# Design review: a minibinder against a Selenomonas DUF4406 protein

The target is the DUF4406 domain-containing protein from Selenomonas.

Target sequence: MRIYIAHPYTGDEEKNRARALRAEEVLRRATPWAEFFNPVGRLSESERFRQMLYVEAMDHCLRELAKCDGVVFCGDWSLSPGCRVEVQMAKRLQLPRWYGVDAYVRSWALVARAAREMEGALG

Starting binder sequence: NLSKEEIKAALLKVLRENADEQVFDLDDPDLEEELGPEGYREYKLKQAVEFMAPEMYKVIAQLRSENQ

Modelled complex:
Amino acid sequence: MRIYIAHPYTGDEEKNRARALRAEEVLRRATPWAEFFNPVGRLSESERFRQMLYVEAMDHCLRELAKCDGVVFCGDWSLSPGCRVEVQMAKRLQLPRWYGVDAYVRSWALVARAAREMEGALG
Amino acid sequence: NLSKEEIKAALLKVLRENADEQVFDLDDPDLEEELGPEGYREYKLKQAVEFMAPEMYKVIAQLRSENQ
């Protein structure tokens, strides 16, 4: 399972990068076997990525989004122009979408509950 | 071994009992109109089960390792 992390970048870019990394830590605890693509947290500081034009960076991220199995929208994503583009692309691709880190964690907590109930029933 | 059918049934039961349609979002208004509100809700639950059921083997393996 490969999950795209959509987080706002523009504004306070250093704080946004740190917030995106913290969001990933929480998501990884919920699904430790999953792979994550976190462009704000892990790519936004790279020299290569910072030298890209905005449209080139967005195109790269949307190509990576198309390779993912789902998307988690983090932070104040609804106010971010970049995250709004990612929302529309994820809808077009019919990707599963979680609006918030808490929604992702709750979803997989329900799966863990189902697994525990099966383990109890099997004896 | 647990069958796929047993996993899906257990997962569907838990998702229904928690009545939380925000497992993840699927936006298909044409299908909602075709199926009606209740039918569309049931469709979304089944899609959530189909997405999550393959991952449930990994959740089970992790729970078993934690209980050892």

All structures and outcomes below are predictions from a structural model, plausible but not confirmed by measurement.

## 1. Q22E and K46E

Together, Q22E and K46E leave computed binding about the same. Binder loop residue 22 only grazes the target's Ser107 as either glutamine or glutamate, and residue 46, in helix 3, has no lasting contact in either form. The added negative charge seems too peripheral to matter, and the starting design stays.

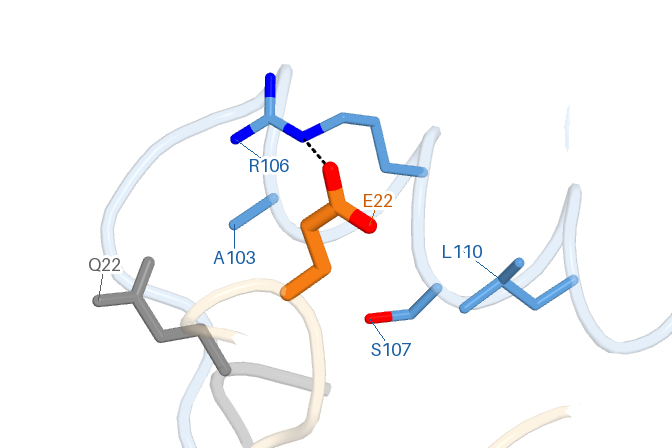
Q22E beside target Arg106, Ser107 and Leu110, with the old side chain in gray, the new one in orange and target residues in blue. Dashes in these pictures mark polar contacts in a single prediction; the text follows the consensus of the predictions, so the two can differ.

## 2. M52A

With M52A, computed binding goes up. In binder helix 3, Met52 lies against the target's Ser107, Trp108 and Val111, while alanine reaches only Val111. The backbone of binder Val23 also loses its hydrogen bonds to target Trp98 and Ser107. Lost contacts do not explain a gain, although methionine may crowd this part of the interface. The variant becomes the best design so far.

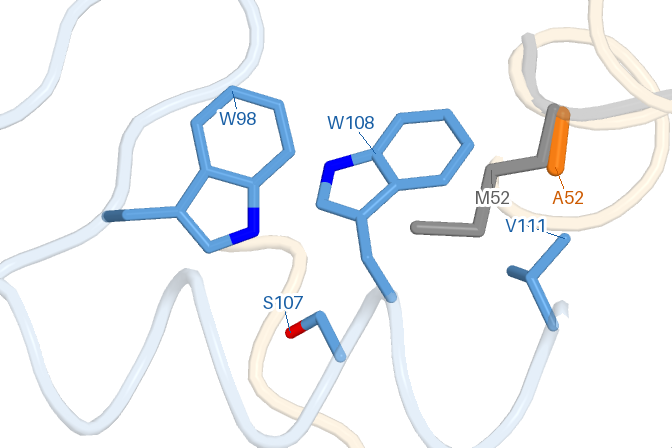
M52A with target Trp98, Ser107, Trp108 and Val111.

## 3. F24D and A52F

The variant carrying F24D and A52F comes out level in the prediction and is not kept. The binder's loop gives up the packing of Phe24 against target Trp98 and Ser107, along with the hold of Asp25 on the target's Arg97 backbone and Tyr99. Meanwhile, the new Phe52 reaches target Trp98 and Trp108 as well as Val111. One ring may be standing in for the other, so position 52 can apparently take bulk, at least when residue 24 is smaller.

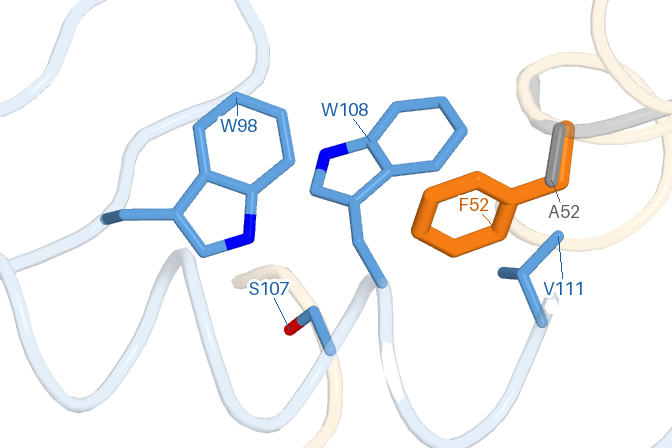
A52F with target Trp98, Ser107, Trp108 and Val111.

## 4. K13I and F24Y

Computed binding goes down with K13I and F24Y. In binder helix 1, Lys13 forms a salt bridge with target Glu117, which uncharged isoleucine cannot replace. Binder Tyr24 stays against target Trp98 but exchanges Ser107 for Pro96, and the adjoining loop gains backbone hydrogen bonds. The missing charge pair is a plausible cause, though the added hydroxyl could also carry a cost. Both substitutions are dropped.

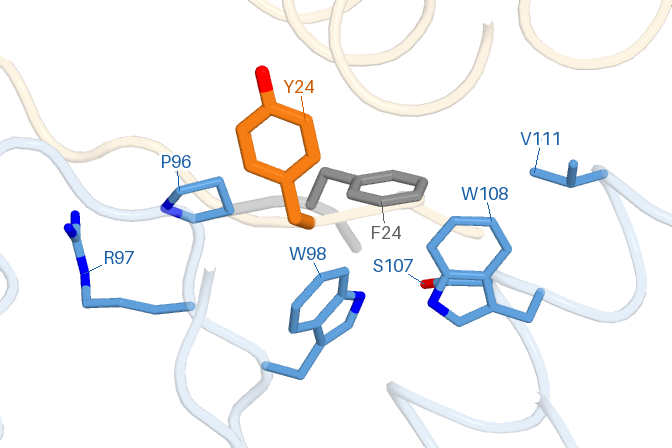
F24Y among target residues including Pro96, Trp98 and Ser107.

## 5. M56L

M56L comes out behind in the prediction, so methionine stays. From helix 3, binder Met56 covers the target's Ala114 and Ala115, whereas leucine meets Ala115 and Met118. Helix 1 contacts change too: binder Asn18 gains a hydrogen bond to target Arg113, but Lys13 loses its salt bridge and Val14 leaves target Leu110. A flexible, unbranched side chain may fit over the small alanines more easily than branched leucine.

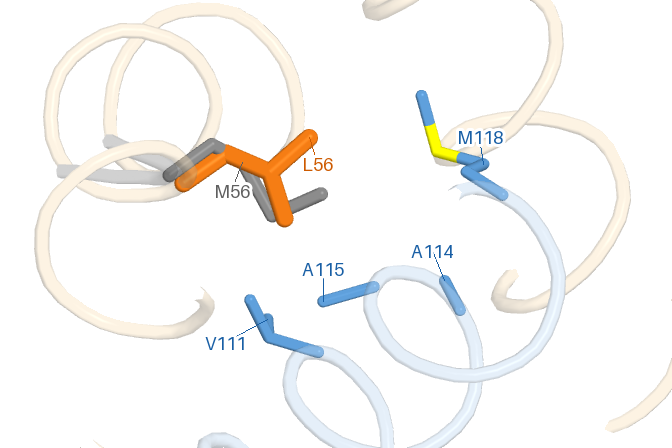
M56L facing target Val111, Ala114, Ala115 and Met118.

## 6. K58I and L63G

Combining K58I with L63G sends computed binding down sharply, and neither is kept. Both sit in binder helix 3. Residue 58 still rests against target Trp33, but glycine at 63 gives up the leucine's packing against target Ala115 and Arg116, and the binder's Lys13 salt bridge disappears. Glycine removes nonpolar surface and tends to loosen helices, making it the likelier cause, although the pair is not separated.

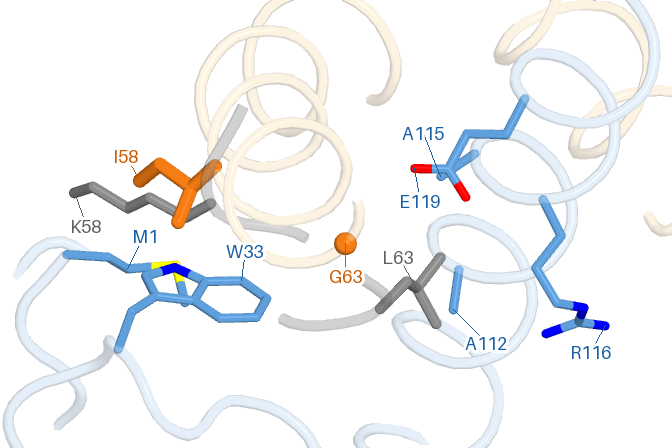
L63G and K58I with target Trp33, Ala115, Arg116 and Glu119.

## 7. K58E

K58E makes no appreciable difference to computed binding. Glutamate lies against target Trp33 as lysine does, and the backbone of binder Val23 regains hydrogen bonds to target Trp98 and Ser107. Tolerance of a charge reversal suggests that this contact relies on the side chain's carbon stem more than its tip. The best design so far still carries only M52A.

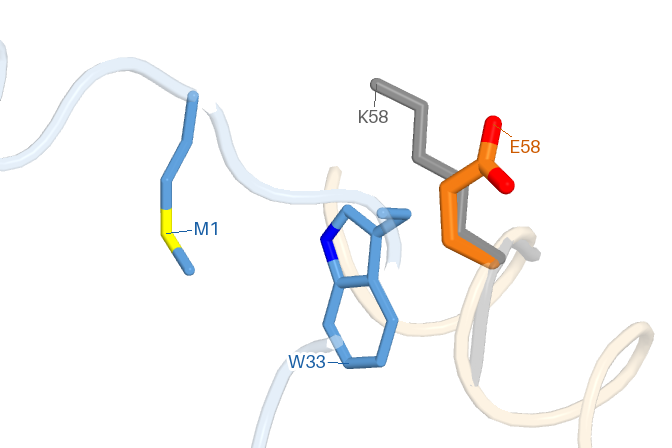
K58E beside target Met1 and Trp33.

## 8. F51S

Under F51S, computed binding goes down. The ring of Phe51, in binder helix 3, spans the target's Met1, Asp69, Pro96, Trp98 and Trp108, and serine retains only Pro96. A small polar group probably leaves this largely nonpolar patch poorly covered, even with binder Ala52 now touching target Trp108. Phenylalanine is retained.

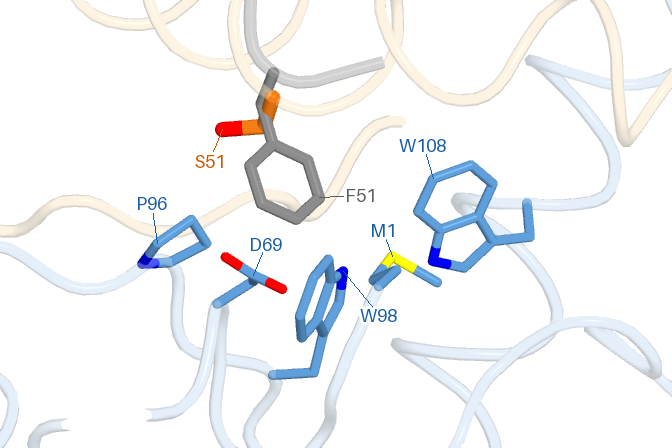
F51S with target Met1, Asp69, Pro96, Trp98 and Trp108.

## 9. I7V and L11W

I7V with L11W falls far behind in the prediction and is set aside. In the best design so far, these helix 1 residues meet the target's Met118 and Val111, respectively. The variant cannot be placed reliably on the target, so its contacts are unknown. Tryptophan may be too large for the leucine's space, but shortening residue 7 could also contribute.

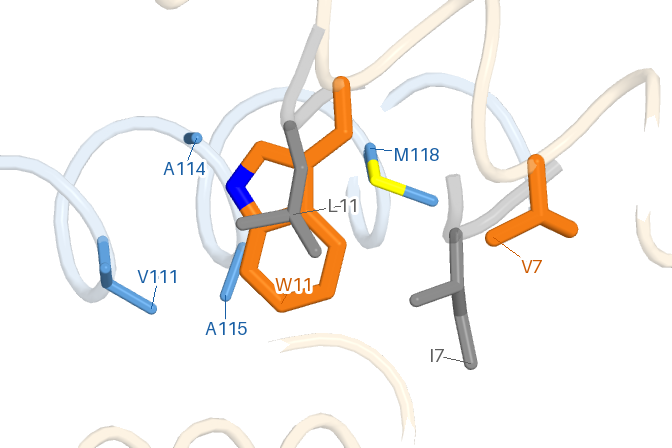
L11W and I7V with target Val111, Ala114, Ala115 and Met118.

## 10. E55I

Computed binding goes down steeply with E55I, which is not carried forward. Glu55, in binder helix 3, lies against target Met1 and Trp108 and hydrogen-bonds to Trp33. Isoleucine touches both tryptophans but loses Met1 and the hydrogen bond, while binder Phe51 loses target Asp69. The site appears to need reach or a polar tip, and a short, branched hydrocarbon offers neither.

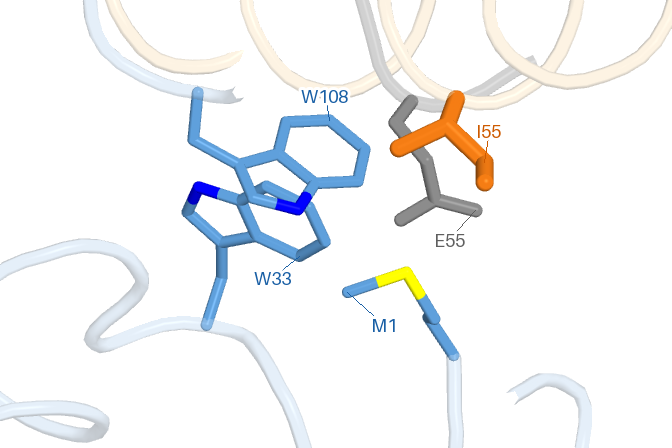
E55I beside target Met1, Trp33 and Trp108.

## 11. E21N and E55Y

The pair E21N and E55Y comes out ahead in the prediction. Binder loop residue 21 only skims the target before and after. Tyr55 packs against target Met1, Trp33 and Trp108, and binder Gln62 now supplies a hydrogen bond to Trp33. Binder Val59 also gains contact with target Trp108 and Val111.

A long aromatic side chain plausibly suits the tryptophans while preserving the reach to Met1 that isoleucine lacks, though this variant does not isolate it. Both substitutions join M52A in the best design so far.

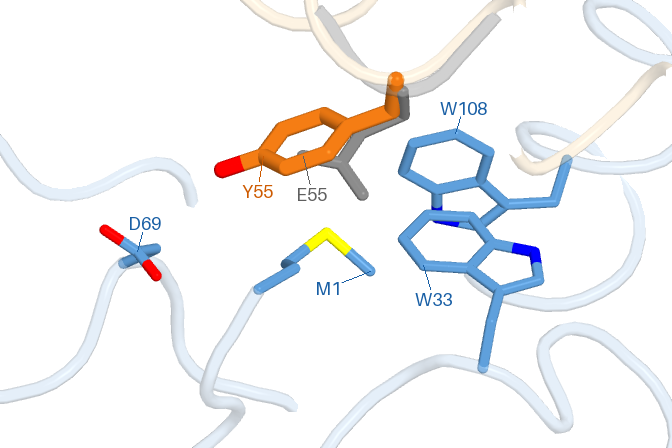
E55Y with target Met1, Trp33, Asp69 and Trp108.

## 12. E6T and F51L

With E6T and F51L, computed binding holds roughly steady, and neither is adopted. Binder Leu51 keeps target Pro96 and Trp98 but gives up Met1, Asp69 and Trp108. In helix 1, Thr6 settles against target Met118, which glutamate only brushes. Set beside the serine result, this suggests that a medium-sized nonpolar residue can suffice at 51, unless Thr6 is masking a loss.

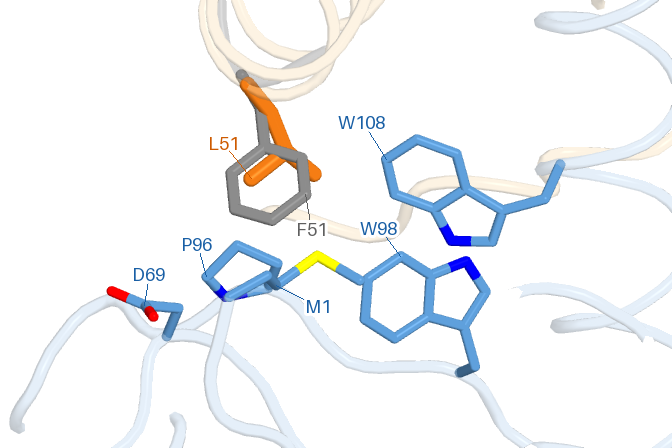
F51L with target Met1, Asp69, Pro96, Trp98 and Trp108.

## 13. L2Y and L45I

Computed binding goes up when L2Y and L45I are made together. Near the binder's N-terminus, Tyr2 preserves the leucine's packing against target Met118 and Leu122 and adds hydrogen bonds to Glu119 and the Met118 backbone. Residue 45, in helix 3, has no persistent target contact either way.

Tyrosine's combination of ring and hydroxyl is the more visible explanation, but an effect of Ile45 within the binder cannot be excluded. The gain comes despite binder Glu17 approaching the like-charged target Glu117. Both substitutions are carried forward.

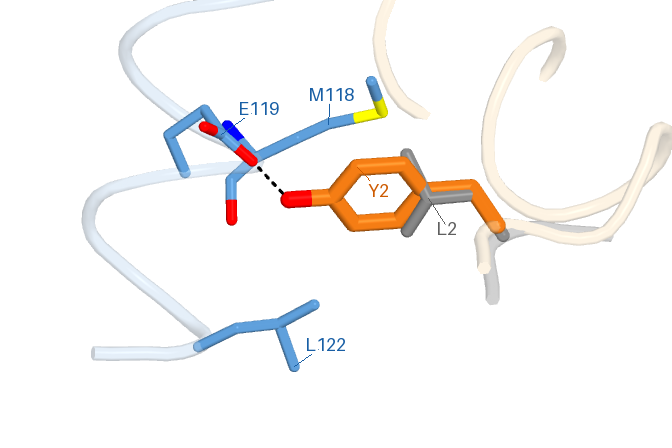
L2Y beside target Met118, Glu119 and Leu122.

## 14. V14W and V59R

V14W and V59R put the variant far behind in the prediction, and both valines stay. Binder Val14, in helix 1, sits against target Leu110, Arg113 and Ala114, while Val59, in helix 3, nestles among target Trp33, Trp108, Val111 and Ala112. No dependable bound arrangement emerges for the variant. Either replacement could overfill its site, and arginine would also bring a charge into nonpolar surroundings.

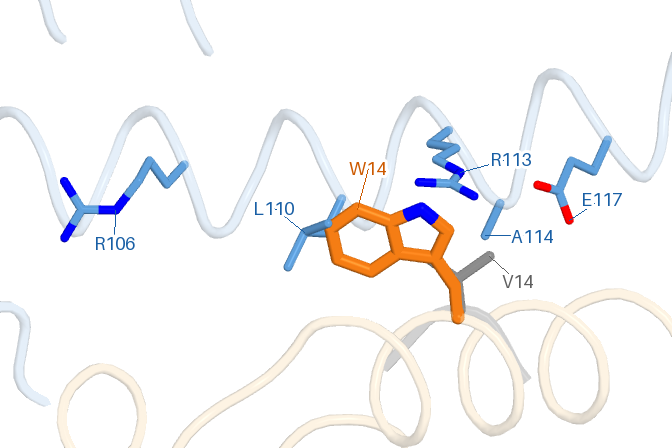
V14W, overlaid on the earlier design's pose, with target Leu110, Arg113 and Ala114.

## 15. I60F and R64Y

The prediction is essentially unchanged by I60F and R64Y, so neither is kept. Near the end of binder helix 3, Phe60 rests against target Ala115 and Glu119, which isoleucine scarcely reaches. Tyr64, however, loses the arginine's salt bridge to target Glu119. Added packing may offset the lost charge pair, or both changes may matter little.

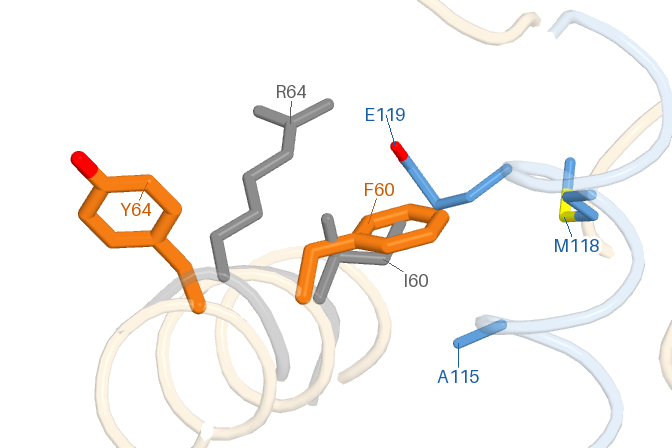
I60F and R64Y with target Ala115, Met118 and Glu119.

## 16. A10T

A10T finishes about even with the best design so far in the prediction. In binder helix 1, threonine maintains the contact with target Met118 and adds Ala114. There seems to be room for a slightly larger residue, but the extra contact brings no clear benefit, and alanine remains.

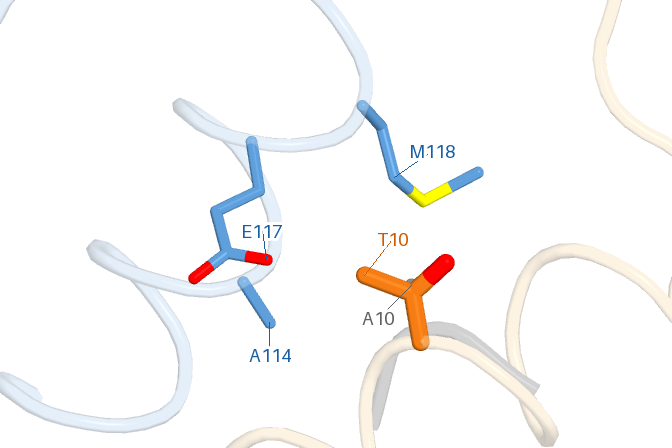
A10T beside target Ala114, Glu117 and Met118.

## 17. N21E and K46S

Computed binding hardly moves with N21E and K46S, and the pair is left out. The restored binder Glu21 lies against target Leu110, where asparagine has no stable contact, and residue 46 remains off the interface. This apparent indifference at 21 supports the inference that Tyr55 accounts for the gain in variant 11.

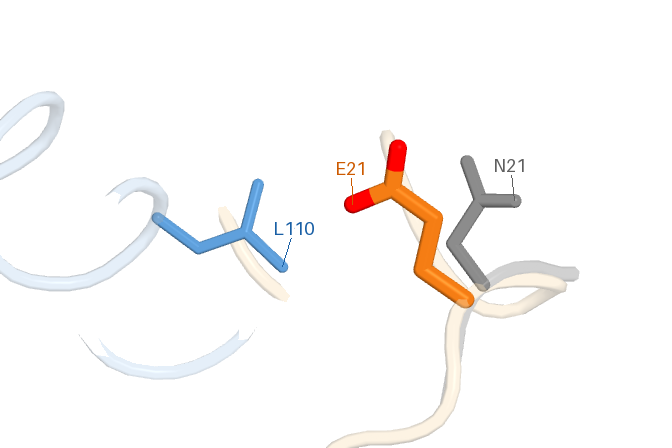
N21E beside target Leu110.

## 18. F24D and Y55E

Together, F24D and Y55E bring computed binding down and are discarded. Binder Asp24 loses the ring's contact with target Trp98, and the loop's contacts rearrange, with Asp27 gaining a salt bridge to target Arg97. Binder Glu55 hydrogen-bonds to target Trp33 in place of the tyrosine's packing. Both substitutions remove an aromatic ring from a target tryptophan, so either may be responsible, and here there is no Phe52 to cover Trp98 as in variant 3.

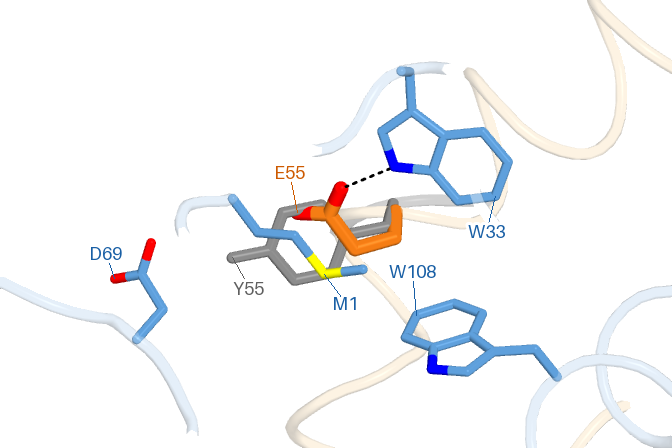
Y55E with target Met1, Trp33, Asp69 and Trp108.

## 19. E6V

E6V leaves computed binding about where it is and is not adopted. Valine, like glutamate, only brushes target Met118 from binder helix 1. Elsewhere, binder Gln62 gains a hydrogen bond to the backbone of target Ala30, while Tyr2 loses its bond to the backbone of target Met118. Position 6 appears to be a permissive edge of the interface.

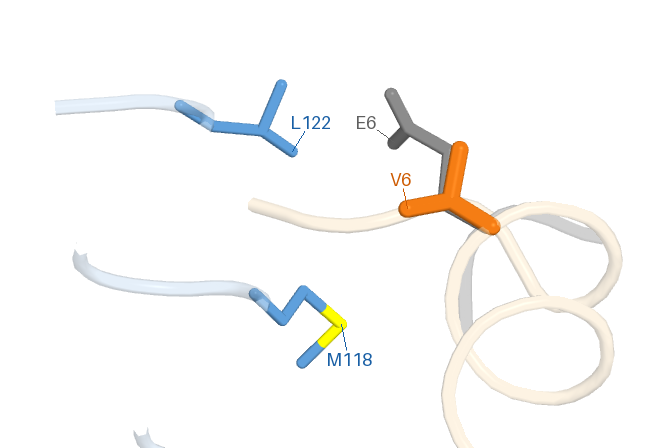
E6V beside target Met118 and Leu122.

## The best design overall

Variant 13 is the best overall, carrying L2Y, E21N, L45I, M52A and E55Y. It comes out far ahead of the starting design in the prediction, and its interface is modelled with confidence.

Final binder sequence: NYSKEEIKAALLKVLRENADNQVFDLDDPDLEEELGPEGYREYKIKQAVEFAAPYMYKVIAQLRSENQ

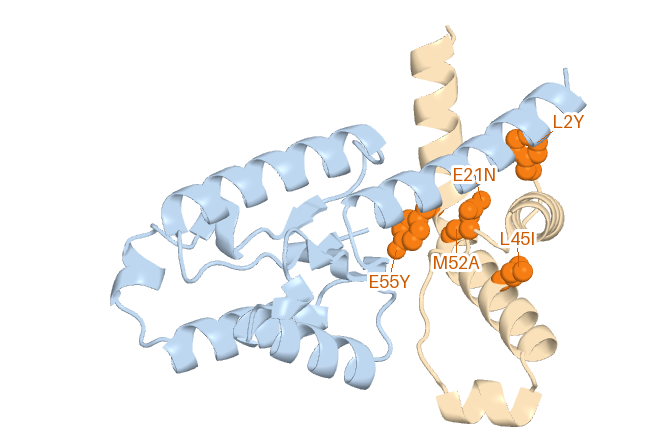
The whole final complex, with the target in pale blue, the binder in pale orange and side chains that differ from the start as orange spheres.

## What this target wants from a binder

The predictions favor broad side chains over the target's Trp33, Trp98 and Trp108. On the binder, that means tyrosine at 55, phenylalanine or perhaps leucine at 51, and phenylalanine at 24. Alongside Phe24, alanine is preferred to methionine at 52.

Along the target helix from Leu110 to Leu122, the favored design uses aliphatic residues at 7, 11, 14, 59 and 63, with flexible methionine at 56. Around them, binder Tyr2 combines packing with hydrogen bonding, and Lys13 and Arg64 pair with target Glu117 and Glu119, though none of these is tested alone. Binder positions 6, 10, 21, 22, 46 and 58 appear more forgiving.

The predictions argue against serine at 51, isoleucine at 55 and leucine at 56. Paired substitutions also caution against glycine at 63, tryptophan at 11 or 14, and arginine at 59, where the likely needs are an intact helix and nonpolar side chains of modest size.